The binder, an antibody Fv, covered several strands, a short stretch of helix and the adjoining loops of ribosomal processing cysteine protease Prp from Oscillospiraceae. This surface was rich in both acidic and basic side chains.

Target sequence: MVVCDFLKDPKGELLGFLMEGHAGSGREDKGEEIVCAAVSSAAYLVVNTITDVLHAEAVVDTADGRCSLKLPSGRAYSSQPILEGFKLHMLGLEEQYPKRIKVRYQEV

Starting design: VH: QVQLQQSGAELVKPGASVKISCKASGYDFTVDLDNWVKQRPGKGLEWIGQIYPEIGITNYNGKFKGKATLTADKSSSTAYMQFSSLTSEDSAVYFCARWEPSPDEIYMYWGQGTTLTVSS VL: DIQMTQTTSSLSASLGDRVSISCRASQDIGKGVNWYQQKPDGTVKLLIHYAKQLQSGVPSRFSGSGFGTDYSLTITNLEQEDIATYFCQQDFSVHPTFGAGTKLEIK

Folding the sequences together gives this model.
């Protein structure tokens, strides 16, 4: 299962995400491989947009089985469109693959 | 088939520490997400925290932060929950529960429960 | 925290009956609800994932419904083995919470 936690401040502004179970599990079938590829590709698009296009100061961690991005509170305004788009993308995947993808929310 | 076996019942005194284990057994087993749940009589179910064994990341219910410590040993497929500074309010049944992916489906397995009694 | 409310604490029904157990969330949680069965011996089993997804090995007489804040577990053709306590649980938040449970008894 891929679990994606969206991080929010108390006002509901998106500060990033923590994604786990992502890519390289070694036990995936072809259907699961396609879902993991779709998730990985979208996560990299989001990270690259925030860091290399918007030049936001983000803490990024891409360890084995994990991809995360975190922005400081009060410095995430320019990243809201891409983060909201990523949230909608992941919610769409969860609806289509509810046994493989879980979207959750965490207030920080 | 996967089974979660928890360590046996514990009777301890206030102020003590205890460590409860949850061992998974099965062939092609992958460890995904280990959850721990508390059940007191008449109080329902309360989530304690979770651990991602592959990467060692933990999330805790704030009520249990500093009280419970979750660890895992991937080589033995065993998760652990350690409590410290026990009080009578910690008397409960404790469950581990684990999500396990398969080629076609994701299963959730629960351990049998471990009864903890904190008594003077 | 998101509160999950099961207003019915116990329910009595006859073999062969249809029953529904209700659960309400304190906010919109979409389909982020699961249903669990706890047998009298204390064993716990997941029945329904993601509001409606029946787990493998669970009889088809169990079904889930709901979206938003209102959810139901429906059991048709009640059997003796259905004596249990049923819990709803939200996993919309990283901090999951459970309903207080509904105890099902069969006369």
């Amino acid at each position: 299962m891929v679990v994606c936690d969206f991080l929010k401040d108390p006002k509901g502004e998106l500060l990033g995400f923590l994604m786990e179970g992502h890519a390289g599990s070694g036990r995936e079938d072809k259907g699961e491989e396609i879902v993991c590829a779709a998730v990985s590709s979208a996560a990299y698009l989001v990270v690259n947009t925030i860091t290399d296009v918007l030049h936001a100061e983000a803490v990024v961690d891409t360890a084995d089985g994990r991809c995360s991005l975190k922005l400081p509170s009060g410095r995430a305004y320019s990243s809201q469109p891409i983060l909201e788009g990523f949230k909608l993308h992941m919610l769409g995947l969860e609806e289509q693959y509810p046994k493989r993808i879980k979207v959750r929310y965490q207030e920080v | 088939q996967v089974q979660l076996q928890q360590s046996g019942a514990e009777l301890v005194k206030p102020g003590a520490s205890v460590k409860i284990s949850c061992k998974a057994s099965g062939y092609d087993f992958t460890v995904d997400l280990d959850n721990w749940v508390k059940q007191r009589p008449g109080k329902g179910l309360e989530w304690i925290g979770q651990i991602y064994p592959e990467i060692g990341i933990t999330n805790y219910n704030g009520k249990f932060k500093g009280k419970a410590t979750l660890t895992a040993d991937k080589s033995s497929s065993t998760a652990y929950m350690q409590f410290s500074s026990l009080t009578s309010e910690d008397s409960a049944v404790y469950f581990c529960a684990r999500w396990e992916p398969s080629p076609d489906e994701i299963y959730m397995y629960w351990g049998q429960g471990t009864t903890l009694t904190v008594s003077s | 925290d998101i509160q999950m409310t099961q207003t019915t604490s116990s329910l009595s029904a006859s073999l062969g009956d249809r029953v529904s157990i209700s659960c309400r969330a304190s906010q919109d949680i979409g389909k982020g609800v699961n249903w669990y069965q706890q047998k009298p011996d204390g064993t716990v089993k997941l029945l329904i994932h993601y509001a409606k997804q029946l787990q493998s090995g669970v009889p088809s007489r169990f079904s889930g419904s709901g979206f938003g804040t209102d959810y139901s577990l429906t059991i048709t053709n009640l059997e003796q083995e259905d004596i249990a306590t049923y819990f709803c649980q939200q996993d919309f938040s990283v901090h999951p919470t459970f309903g207080a449970g509904t105890k099902l008894e069969i006369k």

All structures, and all verdicts on whether a swap strengthened or weakened binding, were computed rather than measured. Residues were numbered sequentially along each chain, not by an antibody convention. Each trial modified the parent, the best design up to that point.

## Trial 1: Both chains, near the target's lysines

Let's talk about asparagine in place of heavy-chain Asp104, valine in place of heavy-chain Ile106, arginine in place of light-chain Gly32 and threonine in place of light-chain Leu54. Together they were predicted to hurt binding badly. Ile106 had rested against target Met1 and Lys99, while the others only grazed basic target residues. The variant could not be placed reliably. Arginine may have been repelled by target Lys102, but no swap could be singled out.

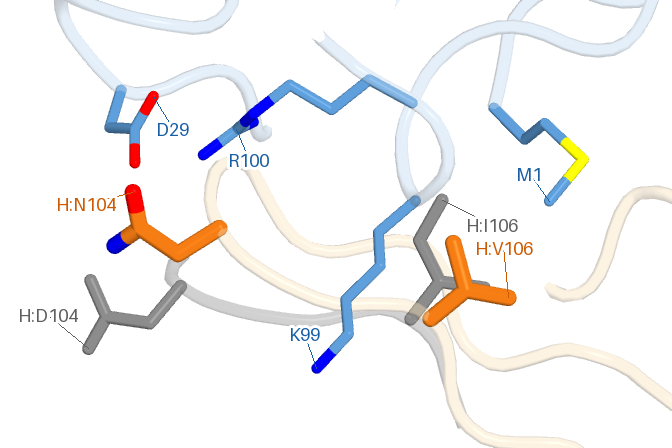
Valine in place of heavy-chain Ile106 and asparagine in place of Asp104, overlaid on the parent's pose near target Met1, Lys99 and Arg100, with old side chains gray, new ones orange and target residues blue. Each close-up shows one of several predicted models, with close polar atoms joined by dashes; the discussion ignores those that don't recur across predictions.

## Trial 2: Heavy-chain CDR3 and light-chain charges

When asparagine in place of heavy-chain Pro103, tryptophan in place of heavy-chain Asp104, serine in place of light-chain Lys31 and tryptophan in place of light-chain Asp91 were introduced, predicted binding declined steeply. Pro103 had made a backbone hydrogen bond to target Arg100, and Lys31 and Asp91 had formed salt bridges with target Glu95 and Lys102, respectively. No dependable complex emerged. Lost charges and added bulk were both plausible causes.

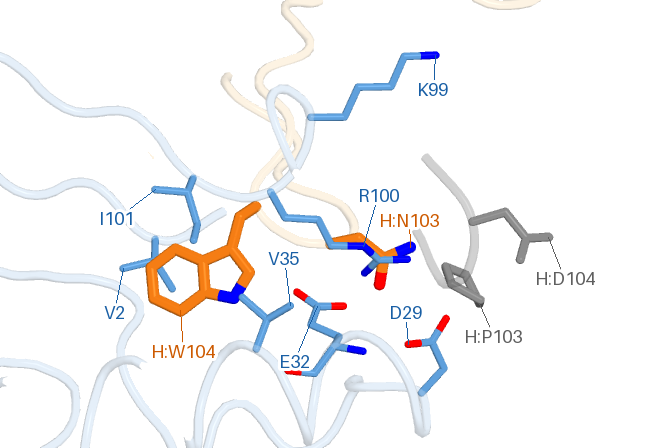
Tryptophan in place of heavy-chain Asp104 and asparagine in place of Pro103, overlaid on the parent's pose near target Lys99, Arg100 and Ile101.

## Trial 3: Light-chain Tyr50

Modelled binding with leucine in place of light-chain Tyr50 seemed far weaker than the parent's. The tyrosine had lain across target Glu94, Glu95 and Pro98, hydrogen bonding to Glu95. The variant's position was uncertain, but a branched side chain probably made a poor substitute for that broad, flat ring.

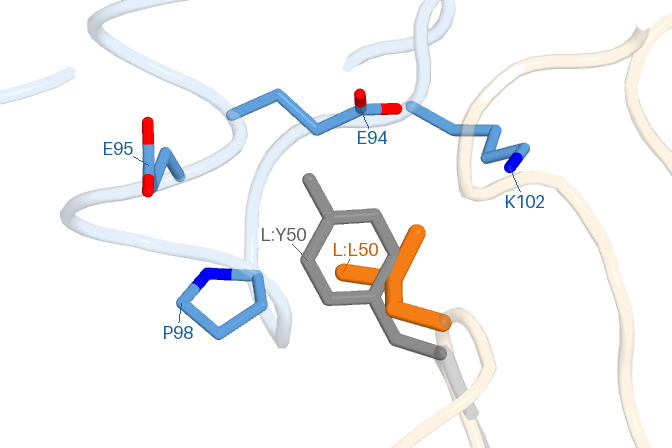
Leucine in place of light-chain Tyr50, beside target Glu94, Glu95 and Pro98.

## Trial 4: Heavy-chain loops and light-chain Asp91

Consider isoleucine in place of heavy-chain Thr30, leucine in place of heavy-chain Asn59, threonine in place of heavy-chain Asp104 and lysine in place of light-chain Asp91. The set was expected to hurt binding severely, and it gave no trustworthy complex. The heavy-chain residues had made little or no contact. Reversing the charge opposite target Lys102 was therefore the likeliest cause, though it was not tested alone.

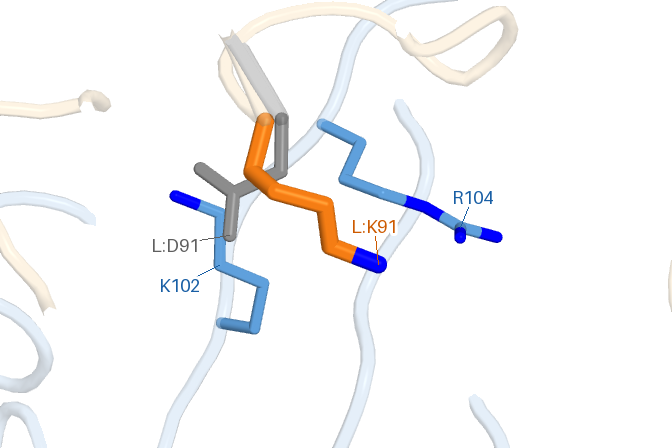
Lysine in place of light-chain Asp91, overlaid on the parent's pose near target Lys102 and Arg104.

## Trial 5: Light-chain loops and heavy-chain Leu33

When the parent received isoleucine in place of heavy-chain Leu33, leucine in place of light-chain Tyr50, glutamate in place of light-chain Asp91 and asparagine in place of light-chain Phe92, computed binding fell sharply. Leu33 had only brushed target Arg104, whereas Phe92 had leaned on target Tyr105. Glutamate kept the charge facing target Lys102 but lengthened its reach. No reliable placement was found. Because the Tyr50 swap had been so damaging alone, little could be learned about the others.

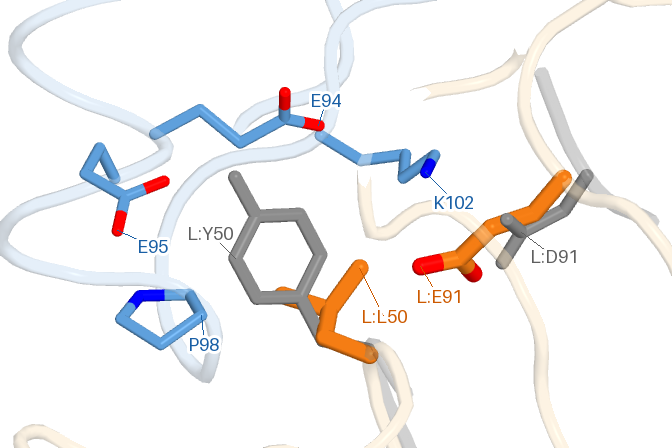
Leucine in place of light-chain Tyr50 and glutamate in place of Asp91, overlaid on the parent's pose near target Glu95, Pro98 and Lys102.

## Trial 6: Light-chain Val94

Predicted binding with isoleucine in place of light-chain Val94 seemed much weaker than the parent's. Valine had nestled among target Asp5, Arg104 and Gln106, its backbone hydrogen bonded to that of target Tyr105. An extra carbon may have disturbed this close fit, although the model was too uncertain to show it.

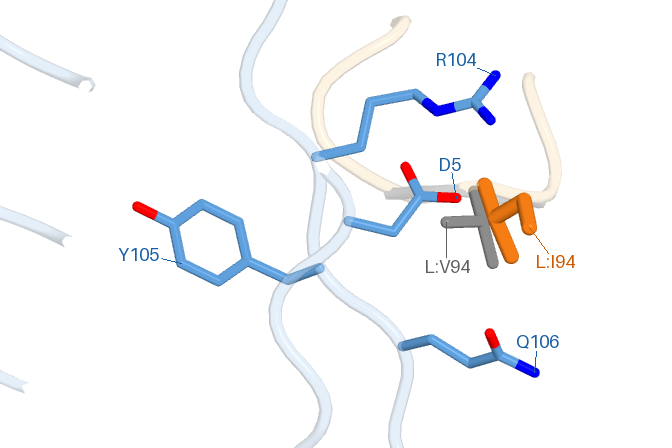
Isoleucine in place of light-chain Val94, beside target Asp5, Arg104, Tyr105 and Gln106.

## Trial 7: Heavy-chain Asp32

Let's talk about methionine in place of heavy-chain Asp32. It was predicted to hurt binding greatly. The aspartate had no consistent target contact in the parent, and the variant had no clear placement, so contacts did not explain the result.

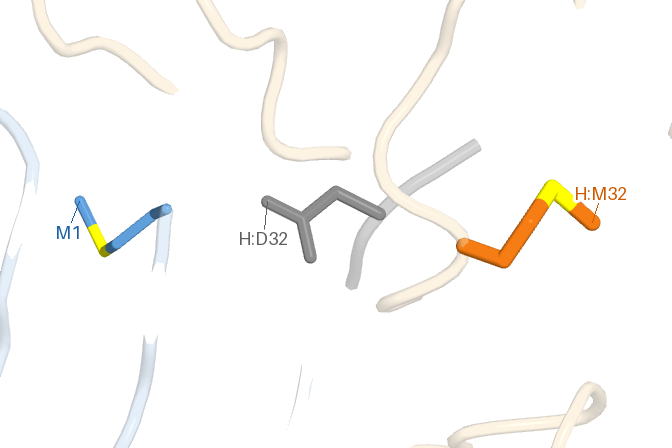
Methionine in place of heavy-chain Asp32, overlaid on the parent's pose near target Met1.

## Trial 8: Light-chain Gly32

When leucine was put in place of light-chain Gly32, modelled binding dropped steeply. Glycine had just reached target Lys102, the partner of light-chain Asp91. No convincing complex formed, perhaps because a bulky, nonpolar side chain crowded that charged pair.

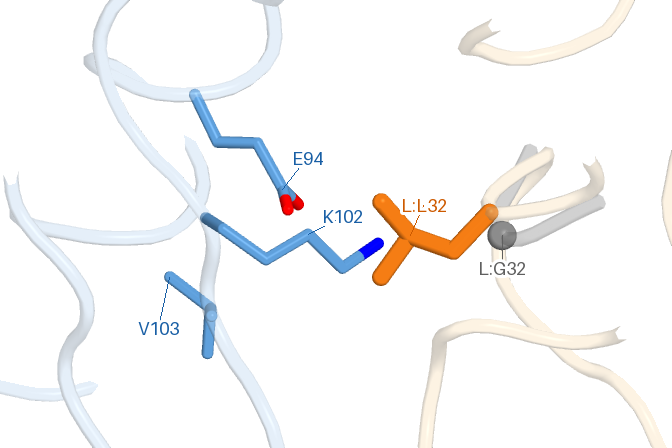
Leucine in place of light-chain Gly32, overlaid on the parent's pose near target Glu94, Lys102 and Val103.

## Trial 9: Light-chain Phe92

Computed binding with histidine in place of light-chain Phe92 seemed stronger than the parent's. Like phenylalanine, histidine rested against target Tyr105 and shared a backbone hydrogen bond with it. Elsewhere, heavy-chain Tyr52 gained contact with target Gly21, and heavy-chain Pro101 with target Ser25. A smaller, more polar ring may have suited the site, though the unchanged local contacts left the reason open. This variant replaced the starting design as the parent.

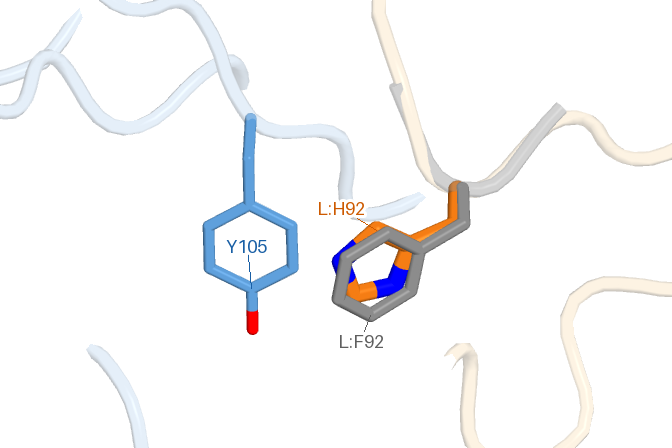
Histidine in place of light-chain Phe92, beside target Tyr105.

## Trial 10: Both CDR2 loops and light-chain Val94

Take leucine in place of heavy-chain Ile55, phenylalanine in place of light-chain Tyr50, and isoleucine in place of both light-chain Leu54 and Val94. Together they were predicted to hurt binding.

Heavy-chain residue 55 shifted from target Glu20 to His22 and Gly65, and heavy-chain Tyr52 traded its Glu20 contact for a hydrogen bond to the His22 backbone. In the light chain, Phe50 kept the ring's packing but could not hydrogen bond to target Glu95, and residue 54 lost its faint touch on target Lys99. Ile94 kept its packing but lost the backbone bond to target Tyr105, consistent with a tight site. The cost could not be divided among the swaps.

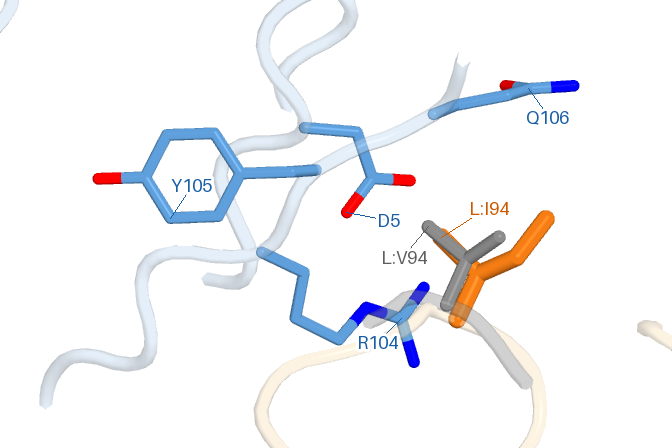
Isoleucine in place of light-chain Val94, with target Asp5, Arg104, Tyr105 and Gln106.

## Trial 11: Light-chain Ser93

When glycine was introduced in place of light-chain Ser93, predicted binding declined sharply. Serine had only skimmed target Arg104 and Tyr105, but both its neighbours bonded to the Tyr105 backbone. The variant could not be positioned with confidence, possibly because glycine loosened that stretch of loop.

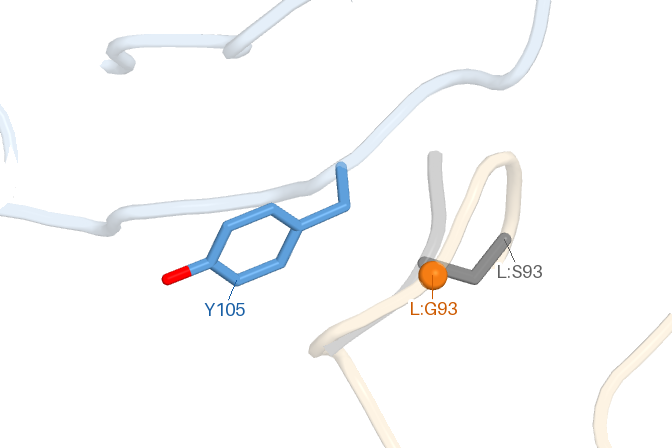
Glycine in place of light-chain Ser93, overlaid on the parent's pose near target Tyr105.

## Trial 12: Both CDR3 loops and light-chain Leu54

With valine in place of heavy-chain Pro101, lysine in place of heavy-chain Asp104, glycine in place of light-chain Leu54 and glutamine in place of light-chain Val94, modelled binding seemed far weaker than the parent's. Pro101 had rested on target Ser25, while Asp104 and Leu54 had grazed target Arg100 and Lys99. Lysine near those basic residues, or a longer side chain in valine's niche, might have been responsible, but no reliable structure distinguished them.

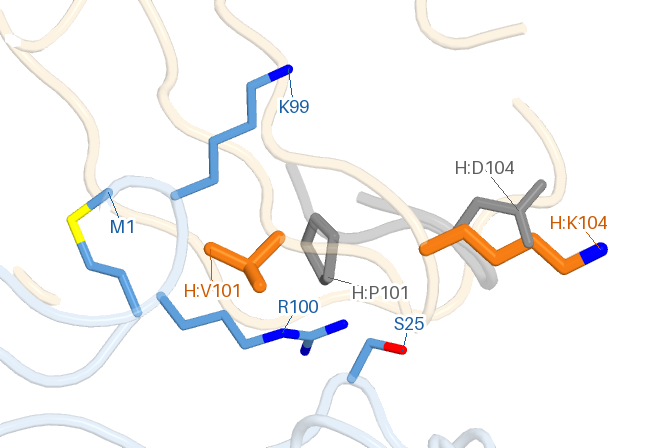
Valine in place of heavy-chain Pro101 and lysine in place of Asp104, overlaid on the parent's pose near target Ser25, Lys99 and Arg100.

## Trial 13: Light-chain Gly32 revisited

Let's talk about serine in place of light-chain Gly32. It was predicted to help binding. Where glycine had scarcely met target Lys102, serine formed a hydrogen bond with it. A small hydroxyl group apparently fitted where leucine, and perhaps arginine, had been too large. The swap joined light-chain His92 in the parent.

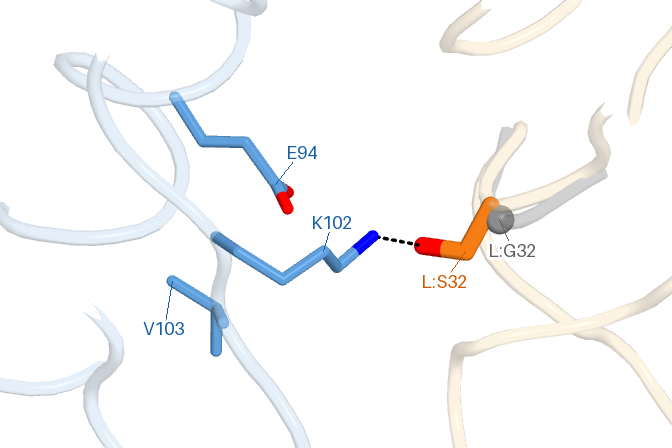
Serine in place of light-chain Gly32, beside target Glu94, Lys102 and Val103.

## Trial 14: Heavy-chain CDR2 and CDR3

When the heavy chain received asparagine in place of Tyr52, phenylalanine in place of Ile55, threonine in place of Ile57 and leucine in place of Pro101, computed binding improved.

Tyr52, Ile55 and Ile57 had all pressed against target Glu20 without hydrogen bonding to it. Now Asn52 and Thr57 both bonded to it. Phe55 covered target Glu20, Gly65 and Arg66, the last previously contacted by Ile57, and Leu101 stayed on target Ser25. Heavy-chain Glu54 gained a hydrogen bond to target His22, while light-chain His49 lost contact with target Lys99. Polar partners probably suited the covered glutamate, but no swap was isolated. All four were carried forward.

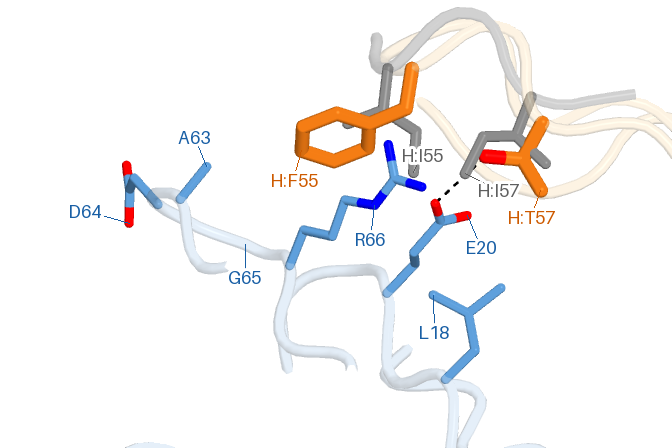
Phenylalanine in place of heavy-chain Ile55 and threonine in place of Ile57, beside target Glu20, Gly65 and Arg66.

## Trial 15: Heavy-chain Tyr27

Predicted binding with phenylalanine in place of heavy-chain Tyr27 seemed weaker than the parent's. A glancing contact with target Arg27 disappeared, and heavy-chain Trp99 and Leu101 came away from target Met1 and Ser25, respectively. The tyrosine's hydroxyl may have helped position the neighbouring loop.

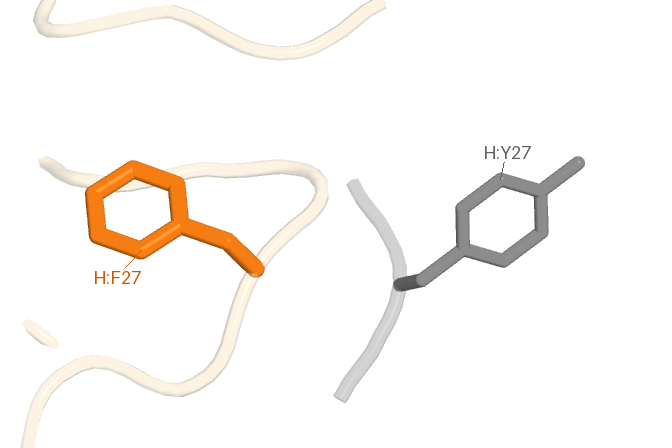
Phenylalanine in place of heavy-chain Tyr27, with the parent overlaid on the variant's pose and no target residue near enough to draw.

## Trial 16: Light-chain Val94 revisited

Consider tyrosine in place of light-chain Val94. It was expected to hurt binding greatly. Tyrosine retained the backbone bond to target Tyr105 and the contacts with target Asp5 and Gln106, but no longer lay against target Arg104. The ring probably fitted poorly in a site suited to compact valine.

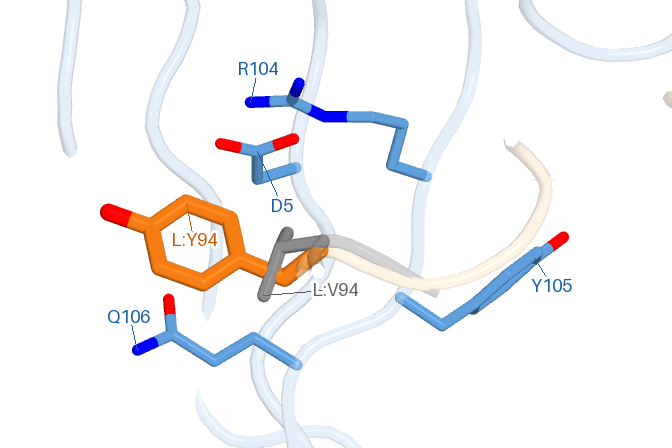
Tyrosine in place of light-chain Val94, beside target Asp5, Arg104, Tyr105 and Gln106.

## Trial 17: Charges on both chains

When glutamate was put in place of heavy-chain Pro103, and tyrosine in place of heavy-chain Glu54, light-chain Lys31 and light-chain Asp91, modelled binding fell steeply.

Both light-chain salt bridges vanished, although Tyr91 still leaned on target Lys102, and light-chain Ser32 lost its bond to that lysine. In the heavy chain, residue 54 exchanged its bond to target His22 for a faint touch on target Asp64, and residue 103 no longer brushed target Arg27. Thr57 and Leu101 also lost their packing against target Glu20 and Ser25. A new salt bridge from heavy-chain Glu100 to target Arg27 apparently could not offset the combined losses, and the parent was kept.

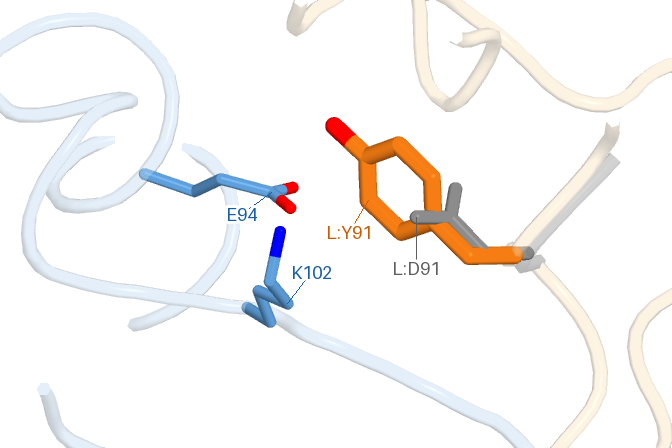
Tyrosine in place of light-chain Asp91, beside target Glu94 and Lys102.

## The resulting design

The best design came from trial 14 and was predicted to bind far better than the start, with a confidently modelled interface. It carried light-chain Ser32 and His92 with heavy-chain Asn52, Phe55, Thr57 and Leu101.

Final design: VH: QVQLQQSGAELVKPGASVKISCKASGYDFTVDLDNWVKQRPGKGLEWIGQINPEFGTTNYNGKFKGKATLTADKSSSTAYMQFSSLTSEDSAVYFCARWELSPDEIYMYWGQGTTLTVSS VL: DIQMTQTTSSLSASLGDRVSISCRASQDIGKSVNWYQQKPDGTVKLLIHYAKQLQSGVPSRFSGSGFGTDYSLTITNLEQEDIATYFCQQDHSVHPTFGAGTKLEIK

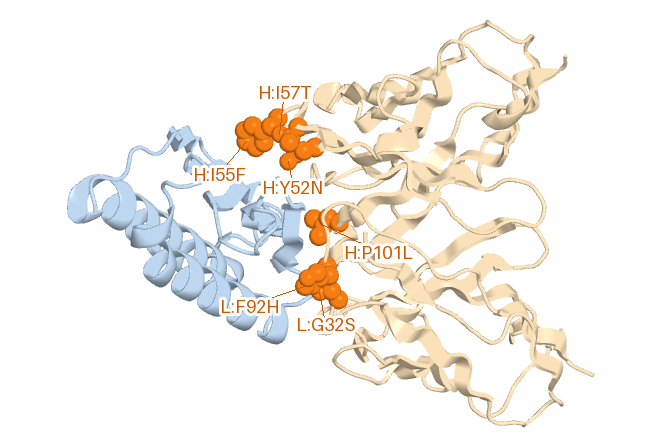
The whole final complex, with the target pale blue, the binder pale orange and side chains differing from the start as orange spheres.

In the light chain, the predictions favored backbone pairing with target Tyr105, supported by histidine at 92, serine at 93 and compact valine at 94. They also favored an aromatic ring at 50 over target Glu94, Glu95 and Pro98. Its packing likely mattered more than its hydrogen bond, which the final model lacked. Target Lys102 was best met by a small polar residue at 32 and aspartate at 91, and target Glu95 by lysine at 31, although those two charges were only ever changed alongside other swaps.

In the heavy chain, the predictions favored, as a group, short hydrogen-bonding side chains at 52 and 57 around target Glu20, phenylalanine at 55 against target Arg66 and leucine at 101 on target Ser25. Gln50, Glu54 and Trp99 engaged target Arg104, His22 and Met1, respectively. Tyr27 and Asp32 were worth keeping despite looking peripheral, and Asp32 bonded to the backbone of target Met1 in the final model.

The predictions weighed against bulk at light-chain 32 or 94, glycine at light-chain 93, loss of the ring at light-chain 50 and, less certainly, removal of the charges paired with target Glu95 and Lys102.